# Reading a nanobody interface on a ClbS/DfsB family protein

The surface this nanobody covers combines a helical face with neighbouring loops and the start of the target chain. The target is a bacterial four-helix bundle protein of the ClbS/DfsB family.

Target sequence: MRTYSDKNELKEEVLKSYKKYIAEFNDIPEKLKDLRIDEVDRTPAENLAYQVGWTTLILKWESDEQSGLEVKTPTETFKWNQLGELYQHFTETYASLTIKELTAQLNDNVDAIGNMIDSMSDEVLFKPHMRNWADSATKNAVWEVYKFIHINTVAPFGTFRTKIRKWKKVALK

Starting nanobody sequence: QLQLVESGGGLVQAGGSMRLSCAASRNVVLYEMGWHRQAPGKQRELVAKINPMSTEYADSVKGRFTISRDNTKNTVYLQMNSLKVEDTAVYYCAARALLERDPYWGQGTQVTVSS

Here is the predicted structure of the unmutated complex.
């Protein structure tokens, strides 16, 4: 697991990895957003919907808990052993959006995550047991808040960038 | 690139216990780890899997088998109690990065339960 020295490094890596990731969609025609190829597991739209879905959820978990609500993760409807169904739900929720619209939503979500990081102390981000939503989500580990940010930003922005680049090599010959 | 090495298999009498181990060649904090098995003439089937958020078992092993992990040793374990002849199989360790579709597989270890 990657570590960070402080919240500023975490925010910098979120923004840097996002910039590289989202730029990969600039040259994908809208008419191909739903084109499936065997070499990768997601279409361009599904790739973006994954990111929009998860970044929306982490923002909602924090906002709801800070407002005094009890948070159920990943959602009230889907459990952690139902991620396949959750991912299908992300795809369906955003199915009508263009690549441009998905990108705009994700830009807004990533900016909001940057602001969320700014509003948190290093203690909140890097010490265990600082959020109930984090403790209740990990039944087989104790995860700090930064780990949830990492797995929903820096890590997938890298991994899914590799996936969309592979998609483009096949689909955009 | 990720290498998985199983150990702990062998011969055991029915009703006995056995513990399988699987050591990973690198950090597996962001992985789903699991055990699958393949009995002679059958397809490989899930036995148990564990990730930071959940644990799942095949119905045939619930209450008898326990999966656990030690991230400091990059190792996953399968504690098998109350073993039955039907548990005889090659047991395979699997590791899937949470962001990836396909797992890496170990070479397998034979478990033989004699009556």
């Amino acid at each position: 697991m990657r570590t960070y020295s402080d919240k500023n490094e975490l925010k910098e890596e979120v923004l840097k990895s996002y910039k590289k990731y989202i730029a990969e969609f600039n040259d994908i025609p809208e008419k191909l957003k739903d084109l499936r190829i065997d070499e990768v597991d997601r279409t361009p739209a599904e790739n973006l919907a994954y990111q929009v879905g998860w970044t929306t959820l982490i923002l909602k978990w924090e906002s709801d808990e800070q407002s005094g609500l009890e948070v159920k993760t990943p959602t009230e409807t889907f459990k952690w052993n139902q991620l396949g169904e959750l991912y299908q739900h992300f795809t369906e929720t955003y199915a009508s959006l263009t690549i441009k619209e998905l990108t705009a939503q994700l830009n807004d979500n990533v900016d909001a995550i940057g602001n969320m990081i700014d509003s948190m102390s290093d203690e909140v981000l890097f010490k265990p047991h600082m959020r109930n939503w984090a403790d209740s989500a990990t039944k087989n580990a104790v995860w700090e808040v930064y780990k949830f940010i990492h797995i929903n930003t820096v890590a997938p922005f890298g991994t899914f960038r590799t996936k969309i680049r592979k998609w483009k090599k096949v689909a955009l010959k | 690139q990720l290498q998985l090495v199983e150990s702990g298999g062998g011969l055991v009498q029915a009703g006995g216990s056995m513990r399988l181990s699987c050591a990973a060649s690198r950090n597996v904090v962001l992985y789903e780890m699991g055990w699958h098995r393949q009995a002679p003439g059958k397809q490989r089937e899930l036995v148990a899997k564990i990730n930071p958020m959940s644990t799942e078992y095949a119905d045939s092993v619930k209450g008898r088998f326990t999966i656990s992990r030690d991230n400091t040793k990059n190792t996953v374990y399968l504690q098998m109690n109350s073993l039955k002849v039907e548990d005889t199989a090659v047991y395979y360790c699997a590791a899937r990065a949470l962001l990836e579709r396909d797992p890496y597989w170990g070479q397998g270890t034979q478990v033989t339960v004699s009556s």

Residues are numbered sequentially along each chain, without an antibody numbering scheme. The nanobody's CDR1 lies by target Met1 and Trp143, CDR2 meets the target loops bearing Trp80 and Asn140, and CDR3 covers the target's helical stretch from Ile151 to Lys163.

All structures and binding effects here are computed, and none is measured. Each candidate carries mutations in the template, meaning the best nanobody so far, and is compared with it.

## The helical face and the tryptophan patch

What does p.Glu100Gln do, given that Glu100 in CDR3 forms a salt bridge with target Lys163?

Predicted affinity falls sharply, and the nanobody cannot be placed reliably on the target. Glutamine has nearly the shape of glutamate but no charge, so the negative charge probably matters here.

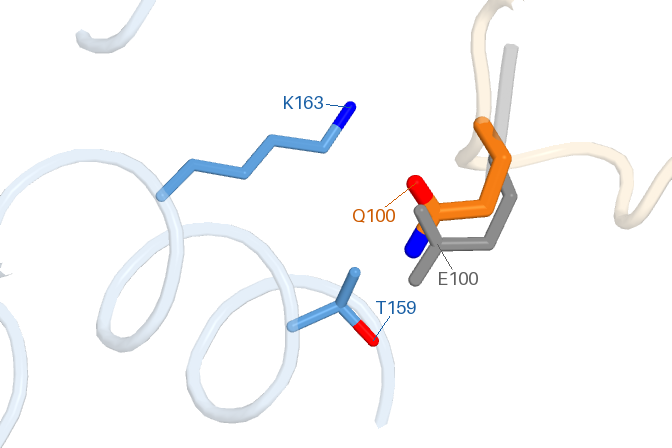
The p.Glu100Gln site, with the old side chain in gray, the new one in orange, and target Thr159 and Lys163 in blue. These views use one predicted model apiece and draw its polar contacts as dashes; the description keeps to bonds found in a majority of the models.

Met53 in CDR2 rests against target Trp80 and Trp143. How does p.Met53Phe fare?

Predicted binding is improved, and this candidate becomes the template. Phe53 keeps both tryptophans and adds target Thr138, while binder Leu99 loses target Phe160. A rigid aromatic ring plausibly fills this tryptophan-lined patch better than a flexible chain.

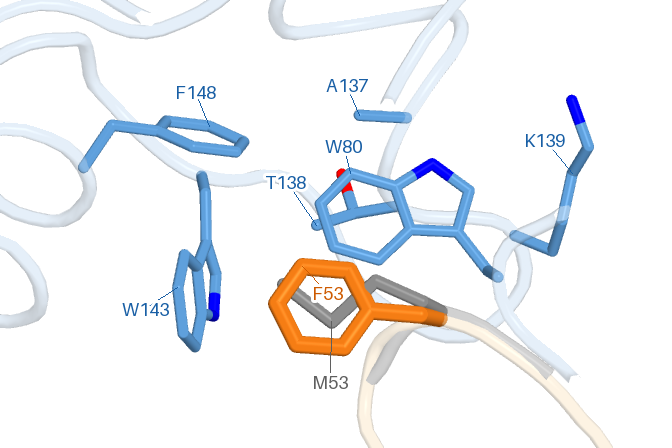
The p.Met53Phe site among target Trp80, Thr138, Trp143 and Phe148.

What follows from p.Leu99Tyr, at a CDR3 leucine that lies on target Ile151, Ala155, Pro156 and Thr159?

Predicted affinity is much lower. Tyr99 touches target Ala155, Thr159 and Phe160 but leaves Ile151 and Pro156. Binder Leu98 takes up target Ile151, and binder Glu100 comes close to the like-charged target Asp41. In this template, the larger ring seems to shift CDR3 unfavorably.

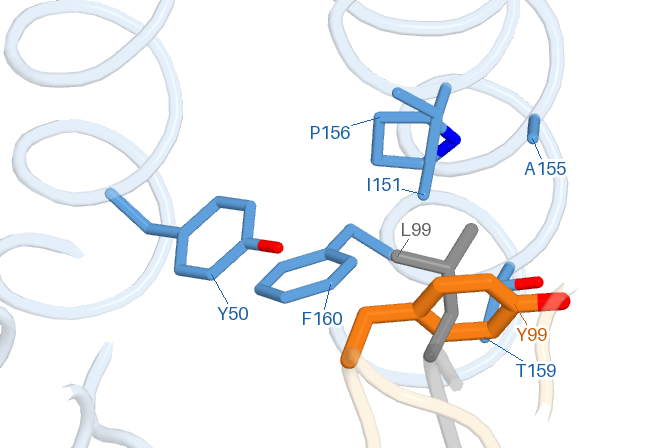
The p.Leu99Tyr site beside target Ile151, Ala155, Pro156, Thr159 and Phe160.

## The target's Asn140 loop and amino terminus

Thr55 in CDR2 hydrogen-bonds to target Asn140. What is the effect of p.Thr55Ile?

Predicted binding is reduced. Ile55 only grazes target Lys139 and Asn140. Isoleucine is branched like threonine but has no hydroxyl, which points to the missing hydrogen bond as the cost.

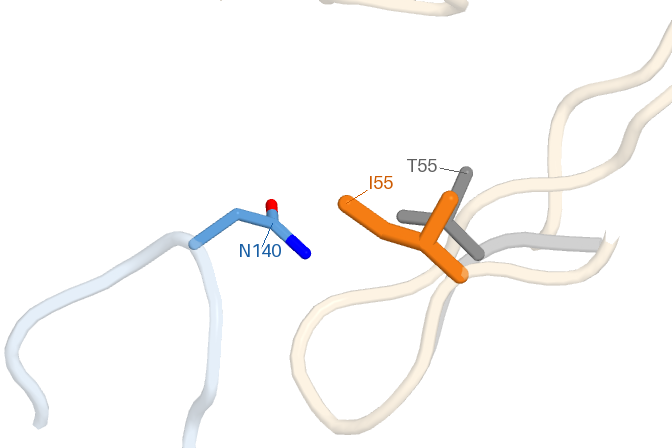
The p.Thr55Ile site next to target Asn140.

How does the interface respond to p.Leu30Lys, where Leu30 in CDR1 contacts target Met1, Trp143 and Ile151?

Predicted affinity falls. Lys30 finds no lasting partner, and binder Val29 loses target Met1. Besides giving up the leucine's packing, lysine may bring an unwelcome positive charge near target Lys147.

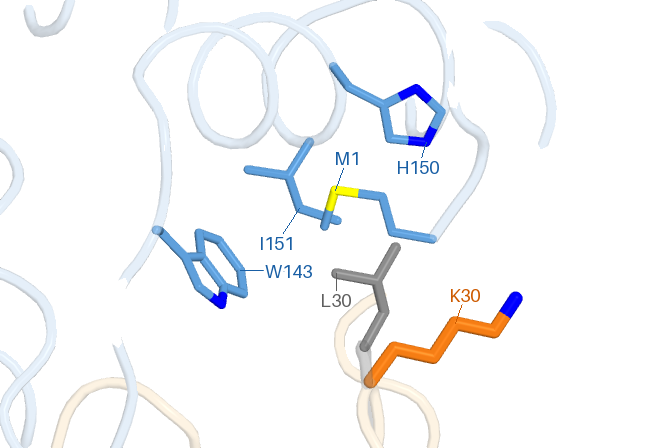
The p.Leu30Lys site with target Met1, Trp143, His150 and Ile151.

## CDR2 together with its neighbouring loops

Binder Phe53 sits against target Trp80, Thr138 and Trp143, and binder Leu99 against target Ile151, Ala155, Pro156 and Thr159. What comes of p.Phe53Leu + p.Leu99Tyr?

Predicted binding is greatly reduced, and no dependable arrangement of the complex emerges. The tyrosine alone is already costly in this template, so the leucine's share cannot be judged.

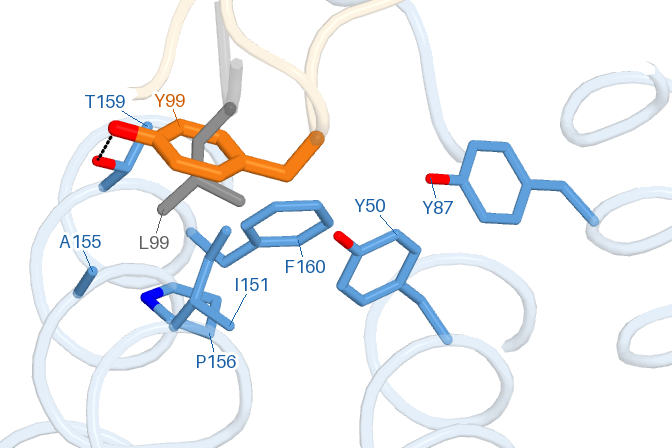
The p.Leu99Tyr site with target Tyr50, Tyr87, Ile151, Pro156 and Phe160.

What about p.Leu30Asn + p.Thr55Ile, which replaces the leucine on target Met1, Trp143 and Ile151 and the threonine bonded to target Asn140?

This candidate has lower predicted affinity. The nanobody docks differently, with Asn30 hydrogen-bonding to target Thr56 and Tyr94 and touching target Gln105, while Ile55 has no consistent contact. These new bonds belong to another binding arrangement, so they say little about asparagine at the original site.

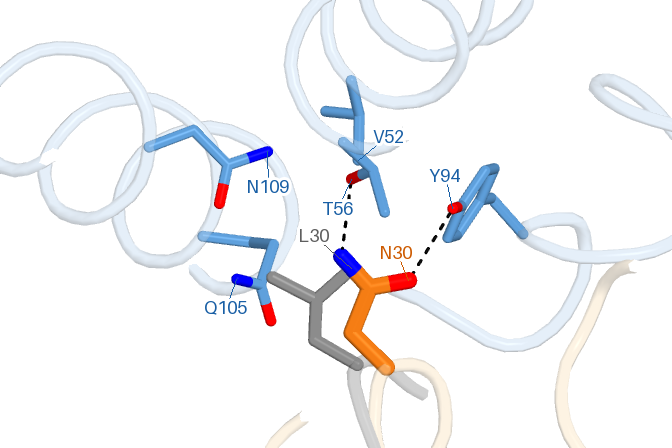
The p.Leu30Asn site near target Thr56, Tyr94 and Gln105, with the old binder laid onto the new pose.

With binder Phe53 on target Trp80, Thr138 and Trp143, and binder Thr55 bonded to target Asn140, what does p.Phe53Tyr + p.Thr55Ile do?

The pair reduces predicted binding. Tyr53 keeps target Trp80 and Thr138 but loses Trp143, Ile55 leans on target Asn140 without a hydrogen bond, and binder Pro52 gains target Thr138. Since p.Thr55Ile is unfavorable alone, the tyrosine need not be to blame.

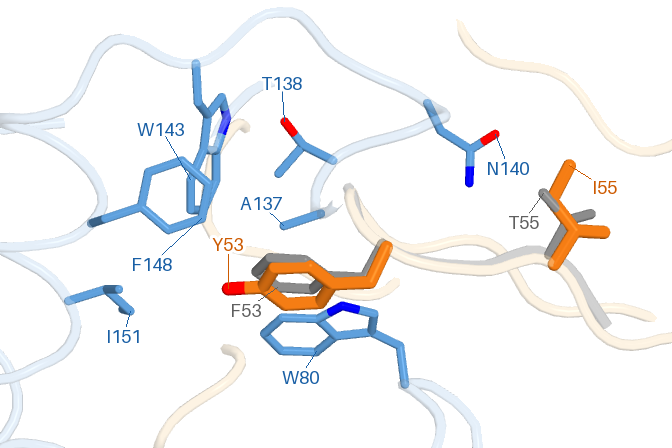
The p.Phe53Tyr + p.Thr55Ile sites with target Trp80, Thr138, Asn140 and Trp143.

## CDR1 beside target Met1 and Trp143

What happens when p.Leu30Asp replaces the leucine that touches target Met1, Trp143 and Ile151?

Predicted affinity rises, and Asp30 joins Phe53 in the template. The aspartate leaves target Ile151 but stays against Met1 and Trp143, hydrogen-bonding to the latter. Binder Leu98 also gains target Trp143, while binder Val29 loses target Met1 and binder Leu99 loses target Thr159. The hydrogen bond may help, and a negative charge may suit the neighbourhood of target Lys147, although no salt bridge appears.

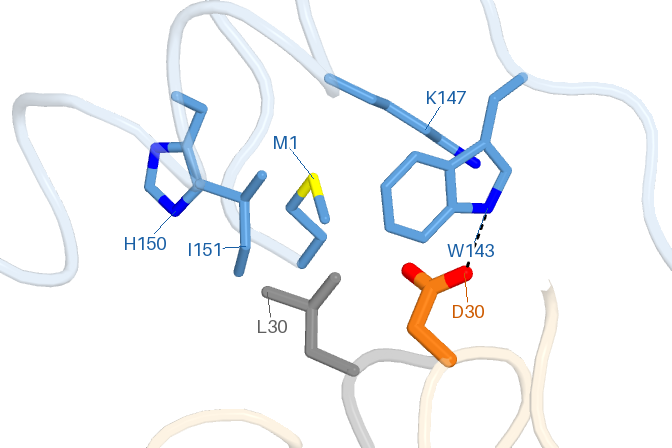
The p.Leu30Asp site among target Met1, Trp143, Lys147 and Ile151.

Binder Asp30 now touches target Met1 and bonds to target Trp143. How does p.Asp30Met compare?

Predicted affinity is lower. Met30 contacts target Met1, Trp143 and Ile151, as leucine does, without the hydrogen bond. Binder Leu99 regains target Thr159, and binder Leu98 loses target Trp143. An acidic group appears to be worth more here than extra hydrophobic contact.

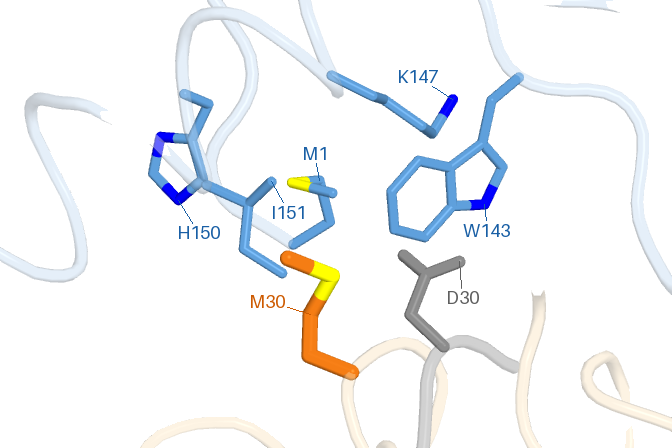
The p.Asp30Met site with target Met1, Trp143, Lys147 and Ile151.

## The pocket around binder position 53

In this template, Phe53 nestles among target Trp80, Thr138, Trp143 and Phe148. What does p.Phe53Lys bring?

Predicted affinity falls steeply, leaving no trustworthy structure from which to read contacts. Burying a charge among largely aromatic residues means stripping away its water with little in return, a likely cause of the loss.

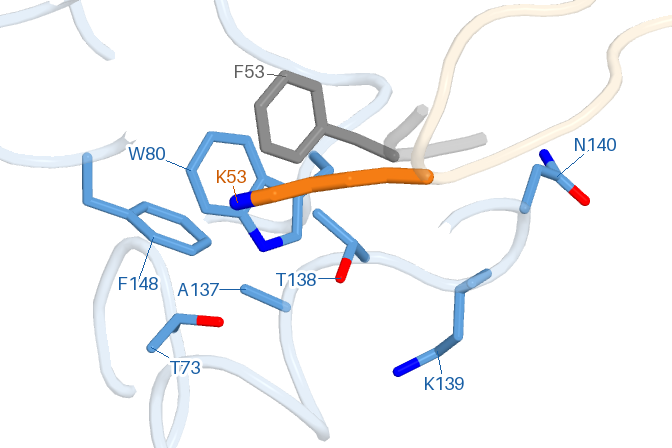
The p.Phe53Lys variant laid onto the template's pose, near target Trp80, Thr138 and Phe148.

What is the result of p.Phe53Met + p.Arg101His, which changes that same pocket residue and a CDR3 arginine that currently has no stable target contact?

Predicted binding is essentially unchanged, and the template stays. Met53 reaches the same target residues as Phe53, and His101 just brushes target Asp41. Because phenylalanine outranks methionine in the earlier comparison, histidine may be offsetting a loss, but this candidate does not separate the two effects.

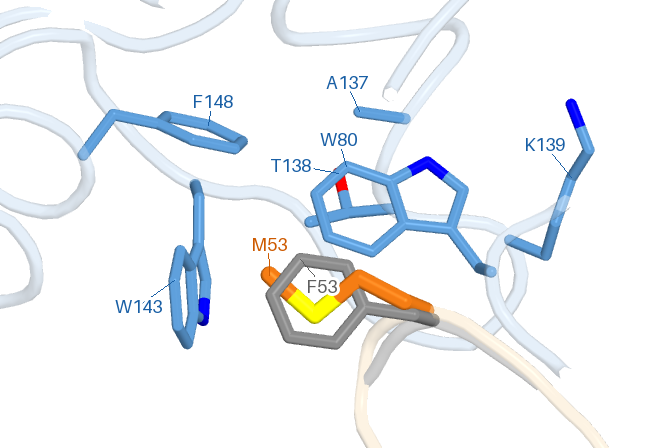
The p.Phe53Met site among target Trp80, Thr138, Trp143 and Phe148.

How does p.Phe53Leu fare alone, replacing the ring that meets target Trp80, Thr138, Trp143 and Phe148?

Predicted binding is reduced. Leu53 touches target Trp80, Ala137 and Thr138 but misses Trp143 and Phe148. Being hydrophobic seems insufficient, as the pocket apparently also asks for the reach of phenylalanine or methionine.

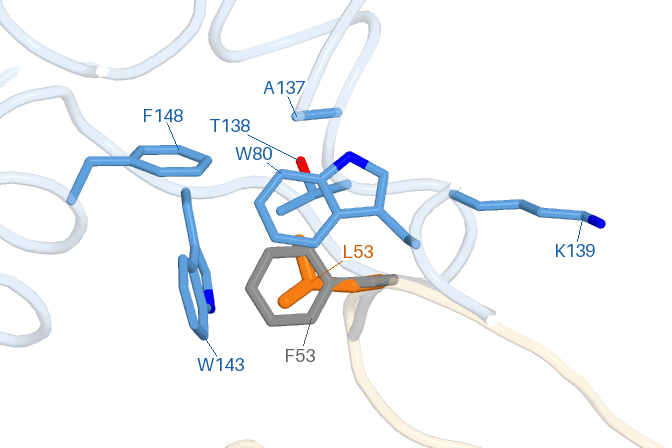
The p.Phe53Leu site with target Trp80, Ala137, Thr138, Trp143 and Phe148.

## CDR3 and CDR1 along the helical face

Binder Leu99 lies on target Ile151, Ala155 and Pro156, while binder Arg101 lacks a regular partner. What does p.Leu99Tyr + p.Arg101His do?

Predicted affinity is higher, and both mutations enter the template. Tyr99 keeps the leucine's contacts, and His101 settles against target Asp41. In CDR1, Asn27 hydrogen-bonds to the backbone of target Met1, and Val29 gains target Trp143 and Lys147. Target Trp143 loses its hydrogen bond to binder Asp30 and its contact with binder Leu98.

The earlier Tyr99 candidates have neither His101 nor Asp30. Either or both may help the ring fit, so the gain cannot be assigned to a single mutation.

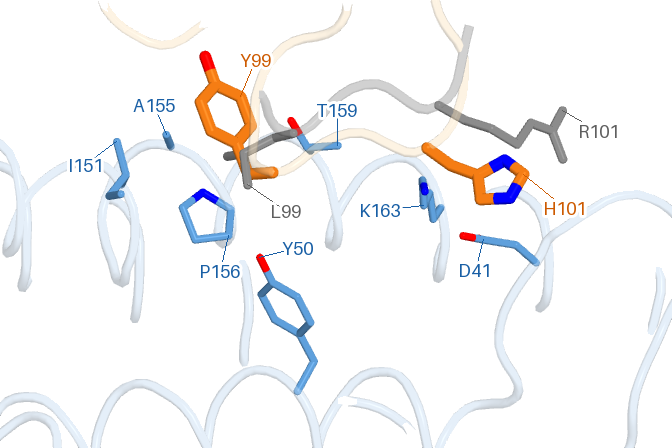
The p.Leu99Tyr + p.Arg101His sites with target Asp41, Ile151, Ala155 and Pro156.

What is the effect of p.Asp30Glu, lengthening the side chain that rests on target Met1 and Trp143?

Predicted affinity holds about level, and the template keeps Asp30. Glu30 leaves target Trp143 but touches Met1 and hydrogen-bonds to its backbone. Binder Val29 gains target Met1, and binder Tyr99 gains target Thr159. The shared negative charge may matter more than any particular hydrogen bond.

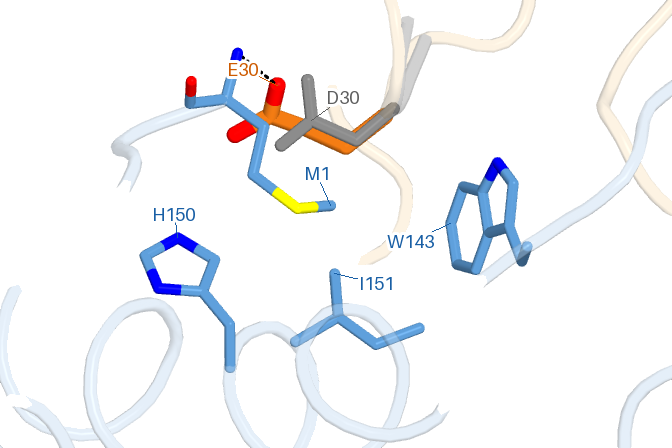
The p.Asp30Glu site beside target Met1, Trp143, His150 and Ile151.

Binder Tyr99 covers target Ile151, Ala155 and Pro156. What follows from p.Tyr99Phe?

A large fall in predicted affinity results. Phe99 keeps target Ala155 but trades Ile151 and Pro156 for Tyr50, Thr159 and Phe160. Binder Glu100 gains a salt bridge to target Lys163, while binder Val29 loses target Trp143 and Lys147. The hydroxyl may help position the ring, but it shows no hydrogen bond to the target, so the contacts explain this only partly.

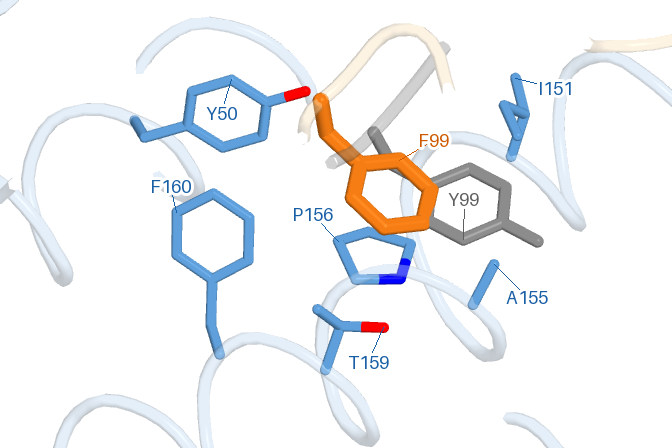
The p.Tyr99Phe site with target Tyr50, Ile151, Ala155, Thr159 and Phe160.

How does p.Val29Tyr + p.Tyr99Ile fare, given that the valine touches target Trp143 and Lys147 and the tyrosine touches target Ile151, Ala155 and Pro156?

Predicted binding is strongly reduced. Tyr29 contacts target Met1 and Lys147, Ile99 contacts target Tyr50, Ala155, Pro156 and Thr159, and binder Asn27 loses its bond to target Met1. Slipping off target Trp143 and Ile151 may contribute, though neither mutation is tested alone.

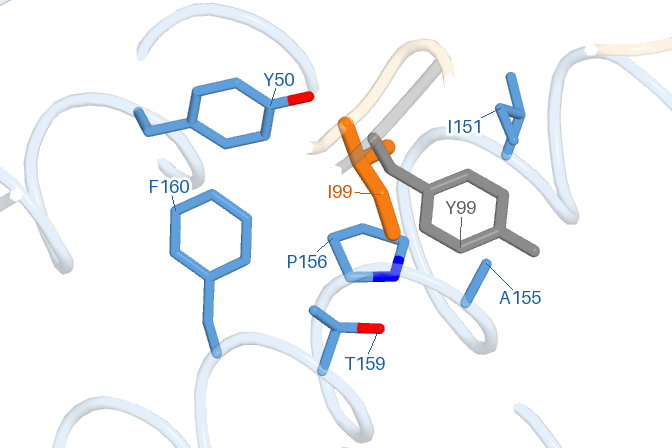
The p.Tyr99Ile site beside target Tyr50, Ala155, Pro156 and Thr159.

## The interface as a whole

The best design overall carries p.Leu30Asp + p.Met53Phe + p.Leu99Tyr + p.Arg101His. Its predicted affinity is far higher than that of the starting nanobody, and its interface is modelled with confidence.

Its sequence: QLQLVESGGGLVQAGGSMRLSCAASRNVVDYEMGWHRQAPGKQRELVAKINPFSTEYADSVKGRFTISRDNTKNTVYLQMNSLKVEDTAVYYCAARALYEHDPYWGQGTQVTVSS

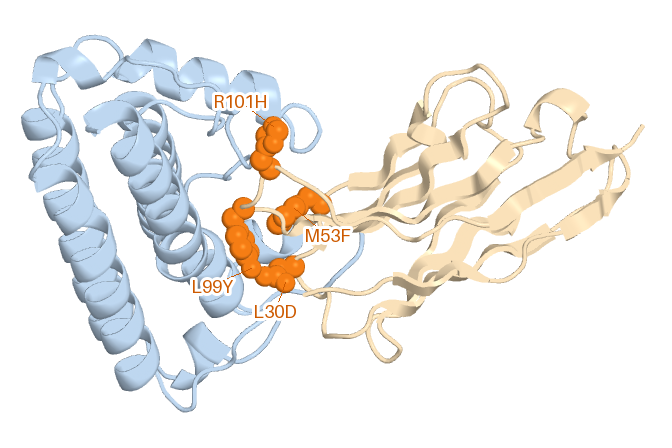
The whole final complex, with the target in pale blue, the binder in pale orange, and side chains that differ from the start as orange spheres.

In CDR2, the predictions favor phenylalanine at position 53, packed among target Trp80, Ala137, Thr138, Trp143 and Phe148. Methionine keeps pace when paired with binder His101, whereas leucine and especially lysine are disfavored. Binder residues 51, 52 and 54 hold the target's Asn140 loop through backbone hydrogen bonds, and position 55 does better with threonine's hydroxyl than with isoleucine.

In CDR1, they favor aspartate or glutamate at position 30 over hydrophobic or positive side chains. Binder Asn27 and Val29 add contacts with target Met1, Trp143 and Lys147.

In CDR3, they favor a side chain at position 99 that stays on target Ile151, Ala155 and Pro156. Leucine does so, as does tyrosine in the company of binder Asp30 and His101, but every candidate that moves this residue off target Ile151 has much lower predicted affinity. Binder Glu100 is best kept acidic, although in the best design it rests on target Thr159 without its original salt bridge. The predictions also argue against judging a mutation apart from its surroundings, since binder Tyr99 appears both in very poorly ranked candidates and in the best one.